The surface this binder covers is mostly helical: a long, leucine-rich stretch, a neighboring helix that presents arginines and ends in a loop, and a patch near the amino terminus. It belongs to a winged helix-turn-helix transcriptional regulator from Actinomycetes, possibly one domain of the full protein. The binder is an 89-residue minibinder with four helices.

Target sequence: MPGSGRRSLLRELSRGELTFGGLKAALPELSDKVLAERLAALVDRGIADRIAHRGYPNRVTYSLTEAGNTLRPLLIELYRTGTRLQELQRGL

Starting binder: MKLTKKEKKIIKIIAKRVSKALLKVPGLKISEEEKKILKKIASEEISDEEIEEQLKFMALFKTVLIEVREAGNIKSPAIKLFIKAVLER

The two are predicted to dock like this:
């Protein structure tokens, strides 16, 4: 179903821990600036974790928090709510 | 954005469900001001005019709904309307 080049950060991070470069590769339509801004917003809200791995070289990865994993069902419920309202409008 | 009476009713229903769900997400960082607003929306203690204003200014809604929009599979006009009301105002 390749109908869109768009993908959400929540969806990509649900598949596992990713670097910025990994996220960039998964979301190629986003500029670096936009990806960084969206990722920072998720981290600031506690939806994603930014994890610094000490080593040579140092590496930063991102993963979903408990909040992030809880939000995915919310997005599904939001979709179902919209569908139900549309059906009620047609029945009226 | 000009919204009909019916569209405002749909937005309020969606906003109520989203607000109730967000208040229950463990570890989600919500300011005290945002919590008060979410509680007002969830308990239907908010007018149609007031909710439209709050959707325009609440960054938490924007952060969450950007992810919904970017999923790319939204066919529901009601969800598209809600997303537009939050992200384009």
């Amino acid at each position: 179903m390749p109908g869109s080049g768009r993908r959400s950060l929540l969806r990509e991070l649900s598949r596992g821990e990713l670097t910025f470069g990994g996220l960039k590769a998964a979301l190629p339509e986003l500029s670096d600036k936009v990806l960084a801004e969206r990722l920072a917003a998720l981290v600031d809200r506690g939806i994603a974790d930014r994890i610094a791995h000490r080593g040579y070289p140092n590496r930063v990865t991102y993963s979903l928090t408990e909040a992030g994993n809880t939000l995915r069902p919310l997005l599904i419920e939001l979709y179902r709510t919209g569908t139900r309202l549309q059906e009620l409008q047609r029945g009226l | 954005m000009k919204l009909t009476k019916k569209e405002k009713k749909i937005i309020k229903i969606i906003a109520k469900r989203v607000s109730k769900a967000l208040l229950k997400v463990p570890g989600l960082k919500i300011s005290e001001e945002e919590k008060k607003i979410l509680k007002k929306i969830a308990s239907e203690e908010i007018s149609d005019e007031e909710i439209e204003e709050q959707l325009k200014f609440m960054a938490l809604f924007k952060t969450v709904l950007i992810e919904v929009r970017e999923a790319g599979n939204i066919k529901s006009p009601a969800i598209k309307l809600f997303i537009k009301a939050v992200l384009e105002r």

All structures and binding effects here are computed predictions, and experiments might show something different. Each candidate is built from the running best, initially the starting binder, and compared with it. Edits are always to the binder.

We begin with Val18→Tyr + Ala21→Tyr + Ala59→Asp. In helix 1, Val18 rests on target Leu78 and Ala21 on target Leu74, while Ala59 in helix 3 grazes target Arg45. Predicted binding is about the same, so the starting binder stays. Both tyrosines meet target Leu74, Tyr21 hydrogen-bonds to the backbone of target Thr70, and Asp59 forms a salt bridge with target Arg45. Added contacts need not bring a gain.

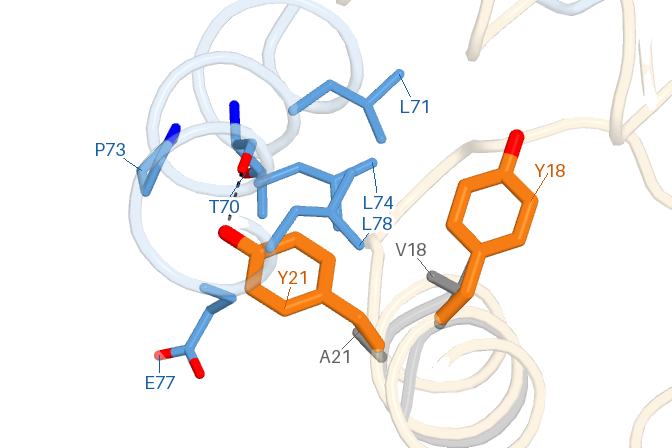
Ala21→Tyr + Val18→Tyr near target Thr70, Leu74 and Leu78, with old side chains gray, new ones orange and target residues blue. Throughout, dashed lines are the polar contacts of just the one model drawn; the text follows the consensus of the predictions, so the two can differ.

Pro26→Trp + Gly27→Tyr alters the loop after helix 1. Pro26 lies against target Glu66 and Thr70, and Gly27 brushes target Arg45, Gly46 and Ala67. Predicted affinity falls sharply, and no reliable bound arrangement emerges. The loop may need proline's rigidity or glycine's freedom to turn.

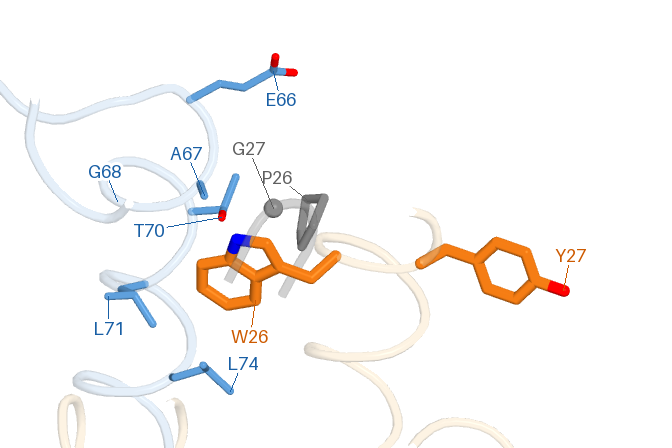
Pro26→Trp + Gly27→Tyr beside target Glu66, Ala67 and Thr70.

Next is Ala21→Glu + Ala71→Leu + Ala78→Gln. Ala21 contacts target Leu74; Ala71 in helix 3 just reaches target Ser8 and Arg11, and Ala78 in helix 4 skims target Gly82. This candidate comes out ahead in the prediction and becomes the running best. Leu71 now packs against target Ser8 and Tyr79, and its backbone hydrogen-bonds to target Ser4 and Gly5. Glu21 retains the old contact, and Gln78 grazes target Leu85. The leucine plausibly fills spare room, though its contribution is not isolated.

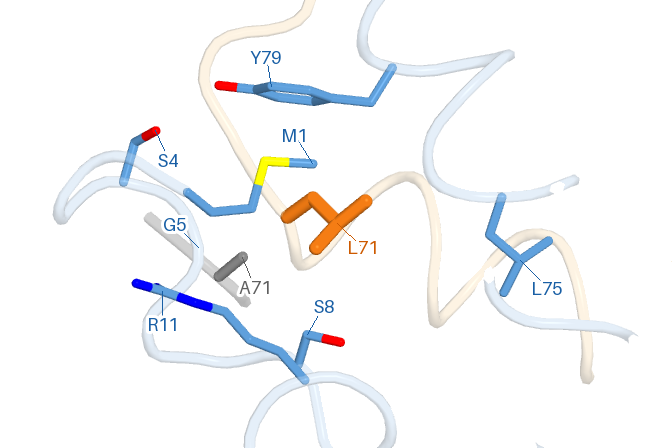
Ala71→Leu among target Ser4, Gly5, Ser8 and Tyr79.

In Ile13→Val + Ile14→Val + Ser76→Leu, the helix 1 isoleucines offer only Ile14's light touch on target Leu78, while loop residue Ser76 sits against target Gly82. Predicted binding is weaker. Val13 reaches target Leu88, Val14 has no steady partner, and Leu76 adds target Leu85. These contacts do not explain the loss.

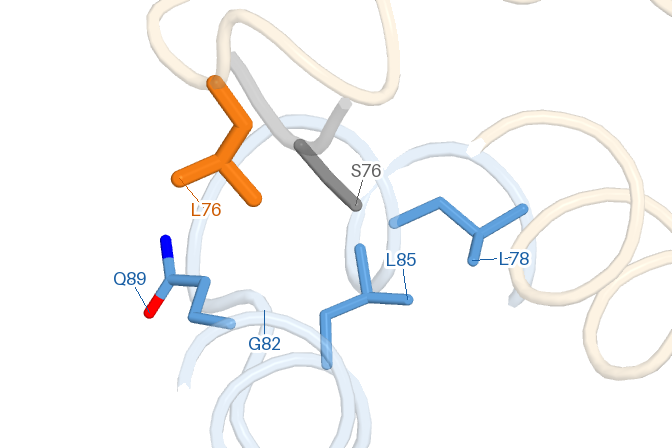
Ser76→Leu near target Gly82 and Leu85.

Consider Ile30→Trp + Glu67→Leu + Glu70→Ser. Loop residue Ile30 brushes target Arg45. In helix 3, Glu67 hydrogen-bonds to target Ser8 and the backbone of target Leu9 and Leu10, and pairs with target Arg38; Glu70 pairs with target Arg7. The candidate is predicted to bind far worse and cannot be placed with confidence. Losing the carboxylates is a likely cause, since neither replacement can form a salt bridge.

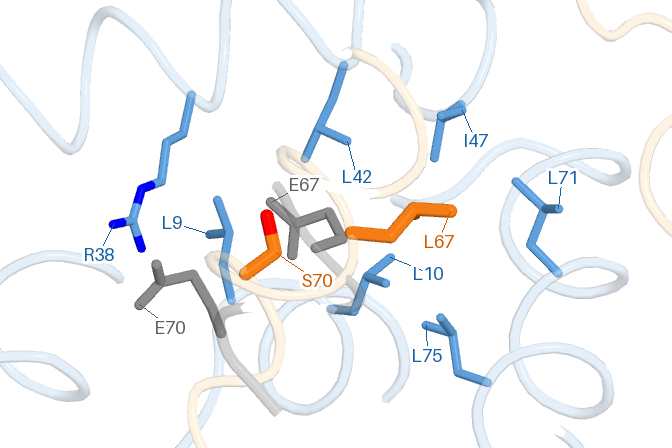
Glu67→Leu + Glu70→Ser with target Leu9, Leu10 and Arg38.

Leu22→Arg + Glu34→Leu + Val68→Asn spans three helices. Leu22 grazes target Leu71, Glu34 in helix 2 forms a salt bridge with target Arg45, and Val68 in helix 3 nestles against target Leu75 and Leu78. Predicted affinity falls steeply, leaving no trustworthy complex. Breaking an ion pair and putting polar groups against leucines could both be costly.

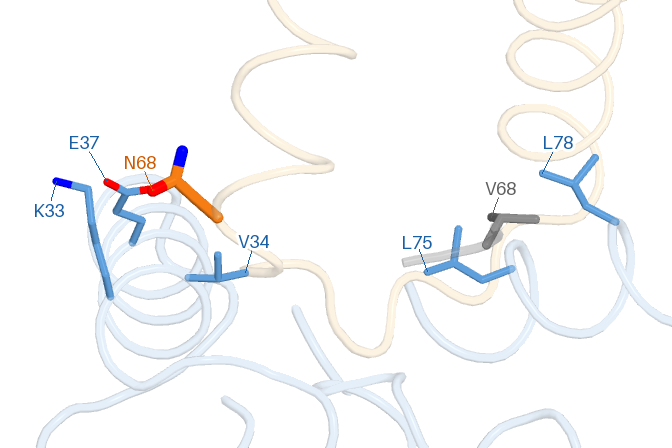
Val68→Asn overlaid on the running best's pose, near target Leu75 and Leu78.

With Arg17→Glu + Val18→Glu + Leu71→Ile, the residues replaced are Arg17, paired from helix 1 with target Glu77; Val18, on target Leu78; and Leu71, on target Ser8 and Tyr79. This comes out far behind in the prediction, with no dependable placement. The new glutamates would probably face a like charge and a hydrophobic patch, so the isoleucine cannot be judged separately.

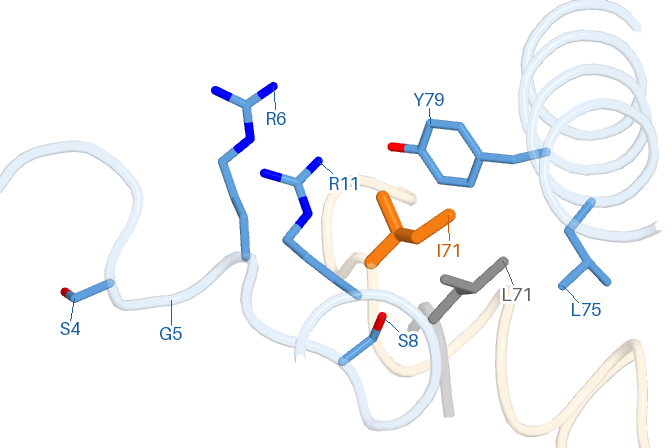
Leu71→Ile beside target Ser8, Arg11 and Tyr79.

Arg17→Phe + Val18→Phe + Ile79→Leu again replaces the partner of target Glu77, along with Val18 and helix 4's Ile79, both on target Leu78. Predicted affinity is essentially unchanged, and the edits are not kept. All three new side chains contact target Leu78, with Phe17 adding target Leu74 and Leu79 adding target Tyr79. Hydrophobic packing may compensate for the missing salt bridge.

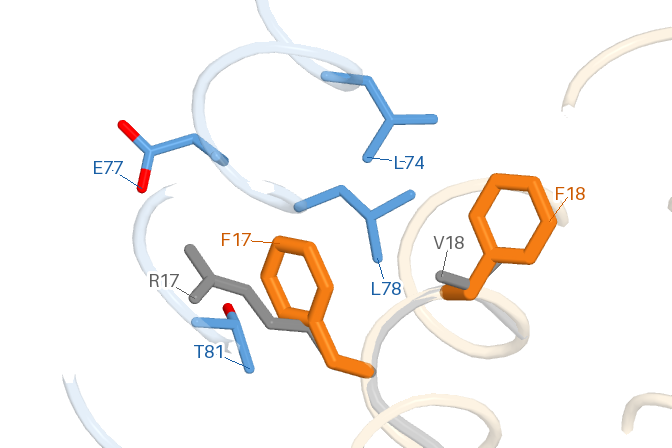
Arg17→Phe + Val18→Phe near target Leu74, Glu77 and Leu78, with the old binder overlaid on the new pose.

Now take Glu21→Arg + Leu28→Phe + Ile79→Tyr. Glu21 touches target Leu74, loop residue Leu28 target Ile47, and Ile79 target Leu78. Predicted binding is much weaker. Each replacement keeps its partner, and Phe28 adds target Arg45, but binder Arg17 loses its salt bridge and binder Pro26 leaves target Glu66. The larger side chains may shift the binder, and Arg21 may repel binder Arg17.

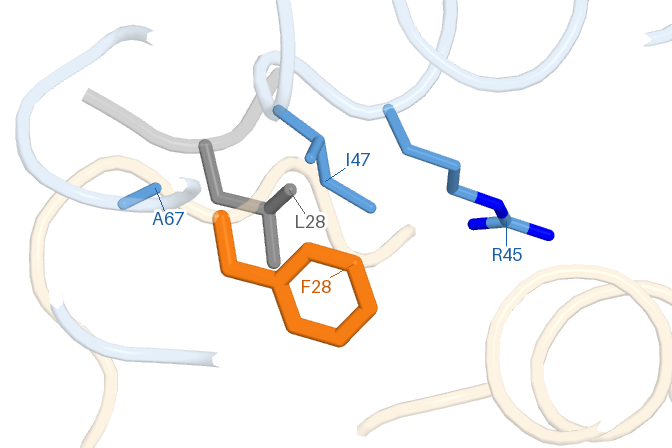
Leu28→Phe beside target Arg45, Ile47 and Ala67.

Leu28→Tyr + Glu67→Met + Gly72→Leu changes the leucine on target Ile47, the glutamate linking target Arg38 with the target's amino-terminal patch, and a helix 3 glycine that skims target Ser4 and Tyr79. Predicted affinity falls a long way, and the binding geometry is uncertain. Methionine, like leucine earlier, cannot reproduce Glu67's polar bonds, which suggests a shared cause.

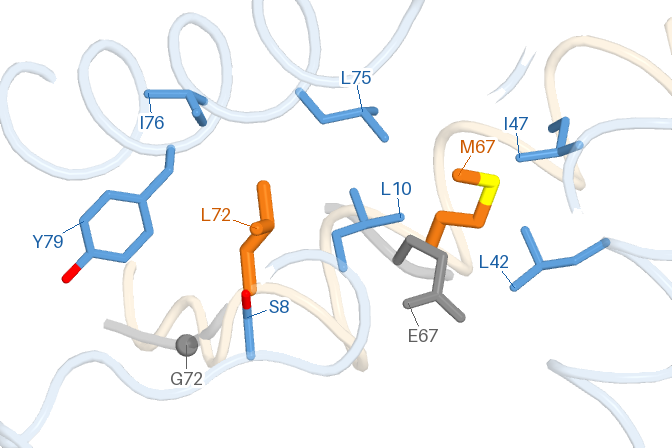
Glu67→Met + Gly72→Leu among target Ser8, Leu10, Leu42 and Tyr79.

Pro26→Val + Ser31→His involves only loop residues. Pro26 contacts target Glu66 and Thr70, whereas Ser31 has no lasting partner. The pair is predicted to bind much worse, with no convincing pose. Suspicion falls on losing the proline ring, which may hold the loop in shape, although the histidine could contribute.

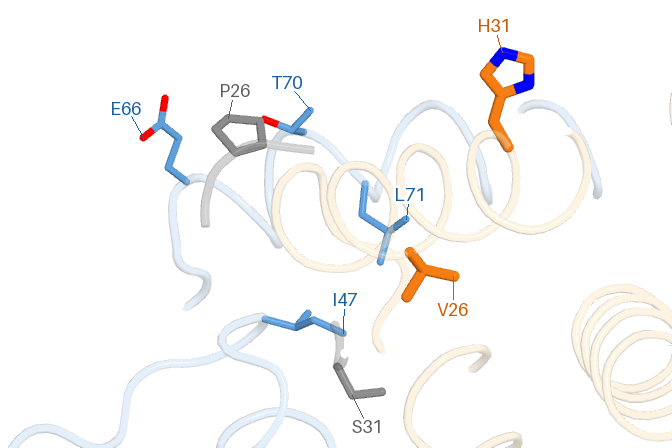
Pro26→Val + Ser31→His overlaid on the running best's pose, near target Glu66 and Thr70.

In Val18→Leu + Pro26→Met + Glu34→Ile, Val18 starts on target Leu78, Pro26 on target Glu66 and Thr70, and Glu34 paired with target Arg45. The prediction puts this candidate far behind and gives it no secure position. Both the proline and the salt bridge were removed in earlier large losses, and either could matter here.

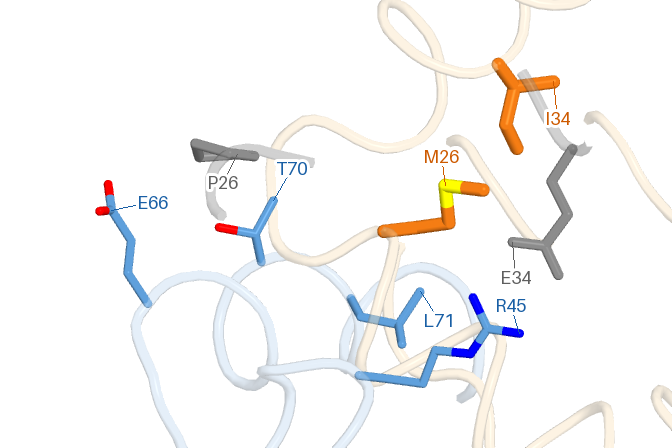
Pro26→Met + Glu34→Ile overlaid on the running best's pose, near target Arg45, Glu66 and Thr70.

Leu28→Ile + Leu60→Val replaces the loop leucine on target Ile47 and a helix 3 leucine on target Arg45. Predicted affinity falls. Val60 keeps its contact, but Ile28 only grazes target Arg45 and Ala67, and binder Glu67 loses its hydrogen bonds to the target backbone. Branching closer to the main chain may spoil the fit even when hydrophobicity is preserved.

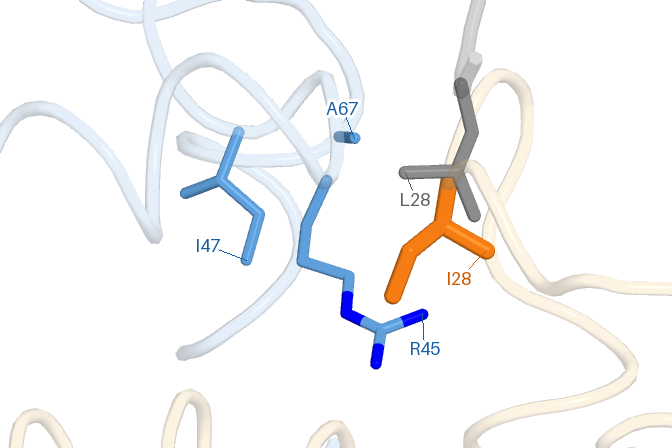
Leu28→Ile with target Arg45, Ile47 and Ala67.

Leu60→Lys + Gln78→Pro edits that same leucine on target Arg45, plus the glutamine brushing target Leu85. Predicted binding is stronger, and both edits enter the running best. Lys60 hydrogen-bonds through its backbone to target Arg45, Pro78 packs against target Leu85 and Gln86, and binder Ile13 and Ile14 settle onto target Leu85. Proline may suit the first turn of helix 4, though either edit could supply the gain.

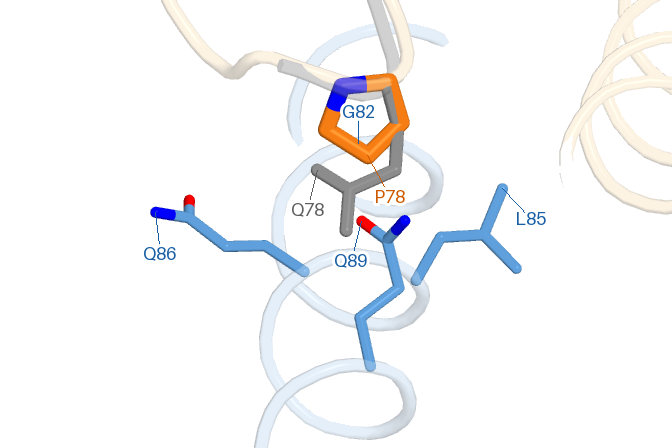
Gln78→Pro near target Leu85 and Gln86, with the old binder overlaid on the new pose.

Next comes Lys29→Asn + Val68→Ala + Pro78→Ala. Loop residue Lys29 holds target Arg45 through backbone hydrogen bonds, Val68 contacts target Leu71, Leu74 and Leu75, and Pro78 meets target Leu85 and Gln86. The result is predicted to bind far worse. Asn29 preserves the backbone bonds and Ala78 touches target Leu85 and Gln89, but Ala68 reaches only target Leu74. An underfilled leucine patch is a reasonable explanation.

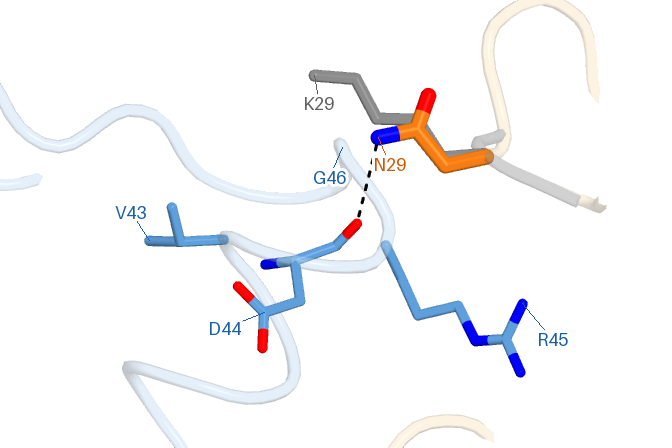
Lys29→Asn beside target Asp44, Arg45 and Gly46.

Lys6→Glu + Ala15→Ser + Arg69→Val acts on helices 1 and 3. Lys6 just reaches target Leu92, and the others have no steady target contact. Predicted affinity rises, making this the running best. Of the new residues only Val69 touches the target, lightly, at its Leu78. Contacts leave the gain unexplained; reduced positive charge might help against an arginine-rich target.

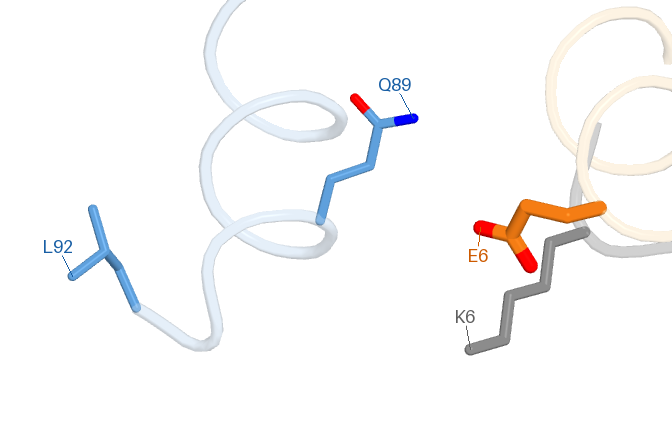
Lys6→Glu with target Gln89 and Leu92.

For Ile30→Lys + Val64→Ala + Leu71→Glu, note that Ile30 skims target Arg45, Val64 in helix 3 lies on target Arg45 and Ile47, and Leu71 now sits against target Leu10, Arg11 and Leu75. The candidate comes out behind in the prediction. Glu71 hydrogen-bonds to target Arg6 and Ser8 but packs only against target Leu75, while Lys30 and Ala64 make glancing contacts. The polar bonds apparently do not repay the lost packing.

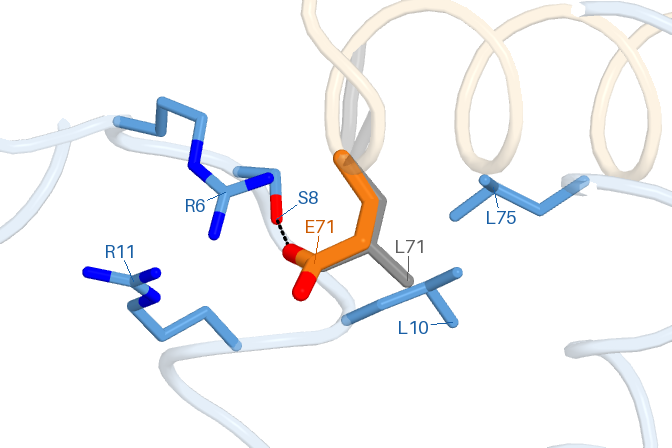
Leu71→Glu among target Arg6, Ser8, Leu10 and Leu75.

Arg17→Tyr + Phe61→Tyr + Ser76→Tyr replaces the arginine paired with target Glu77, a helix 3 phenylalanine on target Arg45, and the serine on target Gly82. Predicted binding is weaker. All keep their neighbors, and Tyr76 adds a hydrogen bond to target Thr83, but the salt bridge goes and binder Val18 leaves target Leu78. Unlike Phe17 earlier, Tyr17 gains no leucine contacts in exchange, and bulk at position 76 may also hurt.

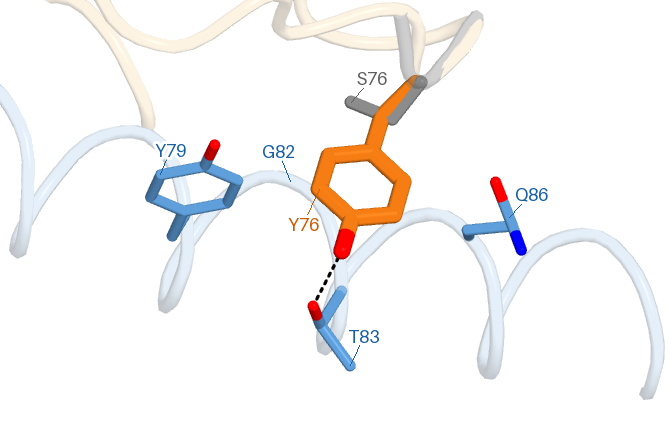
Ser76→Tyr near target Tyr79, Gly82 and Thr83.

In Val18→Tyr + Glu21→Lys + Ile74→Phe, Val18 contacts target Leu74 and Leu78, Glu21 lies against target Leu74 and the like-charged Glu77, and loop residue Ile74 covers target Leu78 and Tyr79. Predicted affinity falls greatly. Tyr18 retains its partners, Lys21 touches target Glu77 without a salt bridge, and Phe74 adds target Leu75. The contacts give no clear reason, though both candidates with a positive residue at 21 fare badly.

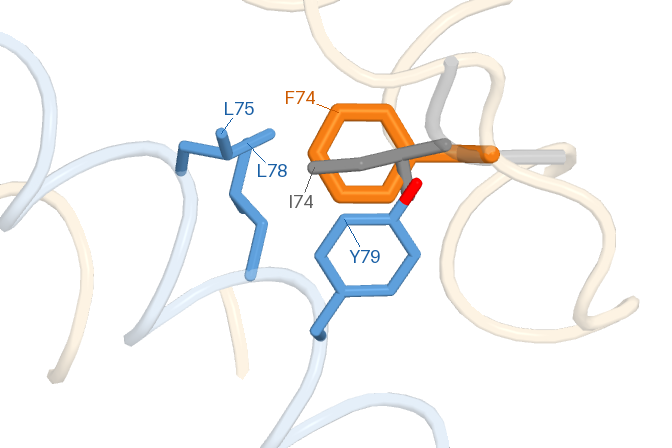
Ile74→Phe beside target Leu75, Leu78 and Tyr79.

The overall best carries Lys6→Glu + Ala15→Ser + Ala21→Glu + Leu60→Lys + Arg69→Val + Ala71→Leu + Ala78→Pro. It is predicted to bind far better than the starting binder, with a confidently modelled interface.

Final sequence: MKLTKEEKKIIKIISKRVSKELLKVPGLKISEEEKKILKKIASEEISDEEIEEQLKFMAKFKTVLIEVVELGNIKSPPIKLFIKAVLER

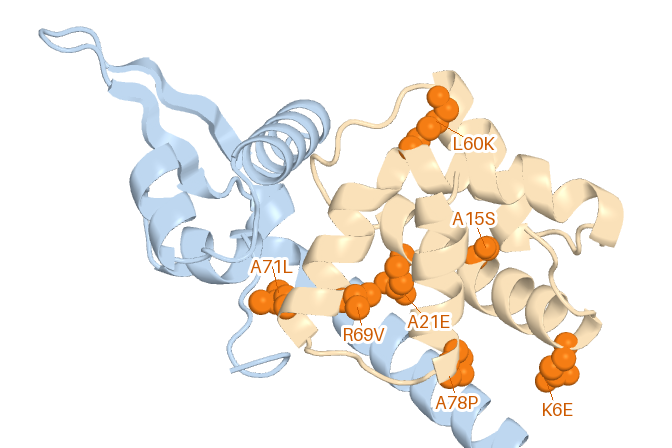
The final complex, with the target pale blue, the binder pale orange and side chains that differ from the start as orange spheres.

Against this target, the predictions favor closely fitted hydrophobic packing flanked by acidic anchors. Binder Glu67 engages target Arg38 and the backbone of target Leu9, while binder Glu34 and the backbone of binder Lys29 hold target Arg45. Medium aliphatic side chains suit the hydrophobic surface: binder Val68 and Leu71 on the target's leucines, and binder Leu28 and Val64 on target Ile47. Proline is favored at binder positions 26 and 78, and a small residue at 76. Binder positions 17 and 18 can accept aromatic rings in some combinations, without a predicted gain.

Because the edits come in groups, each positional preference is an inference. Taken together, the predictions argue against making binder Glu34 or Glu67 hydrophobic, replacing its Pro26, reshaping its Leu28, shrinking its packing residues or making them polar, and placing positive charge at its position 21 or bulk at 76.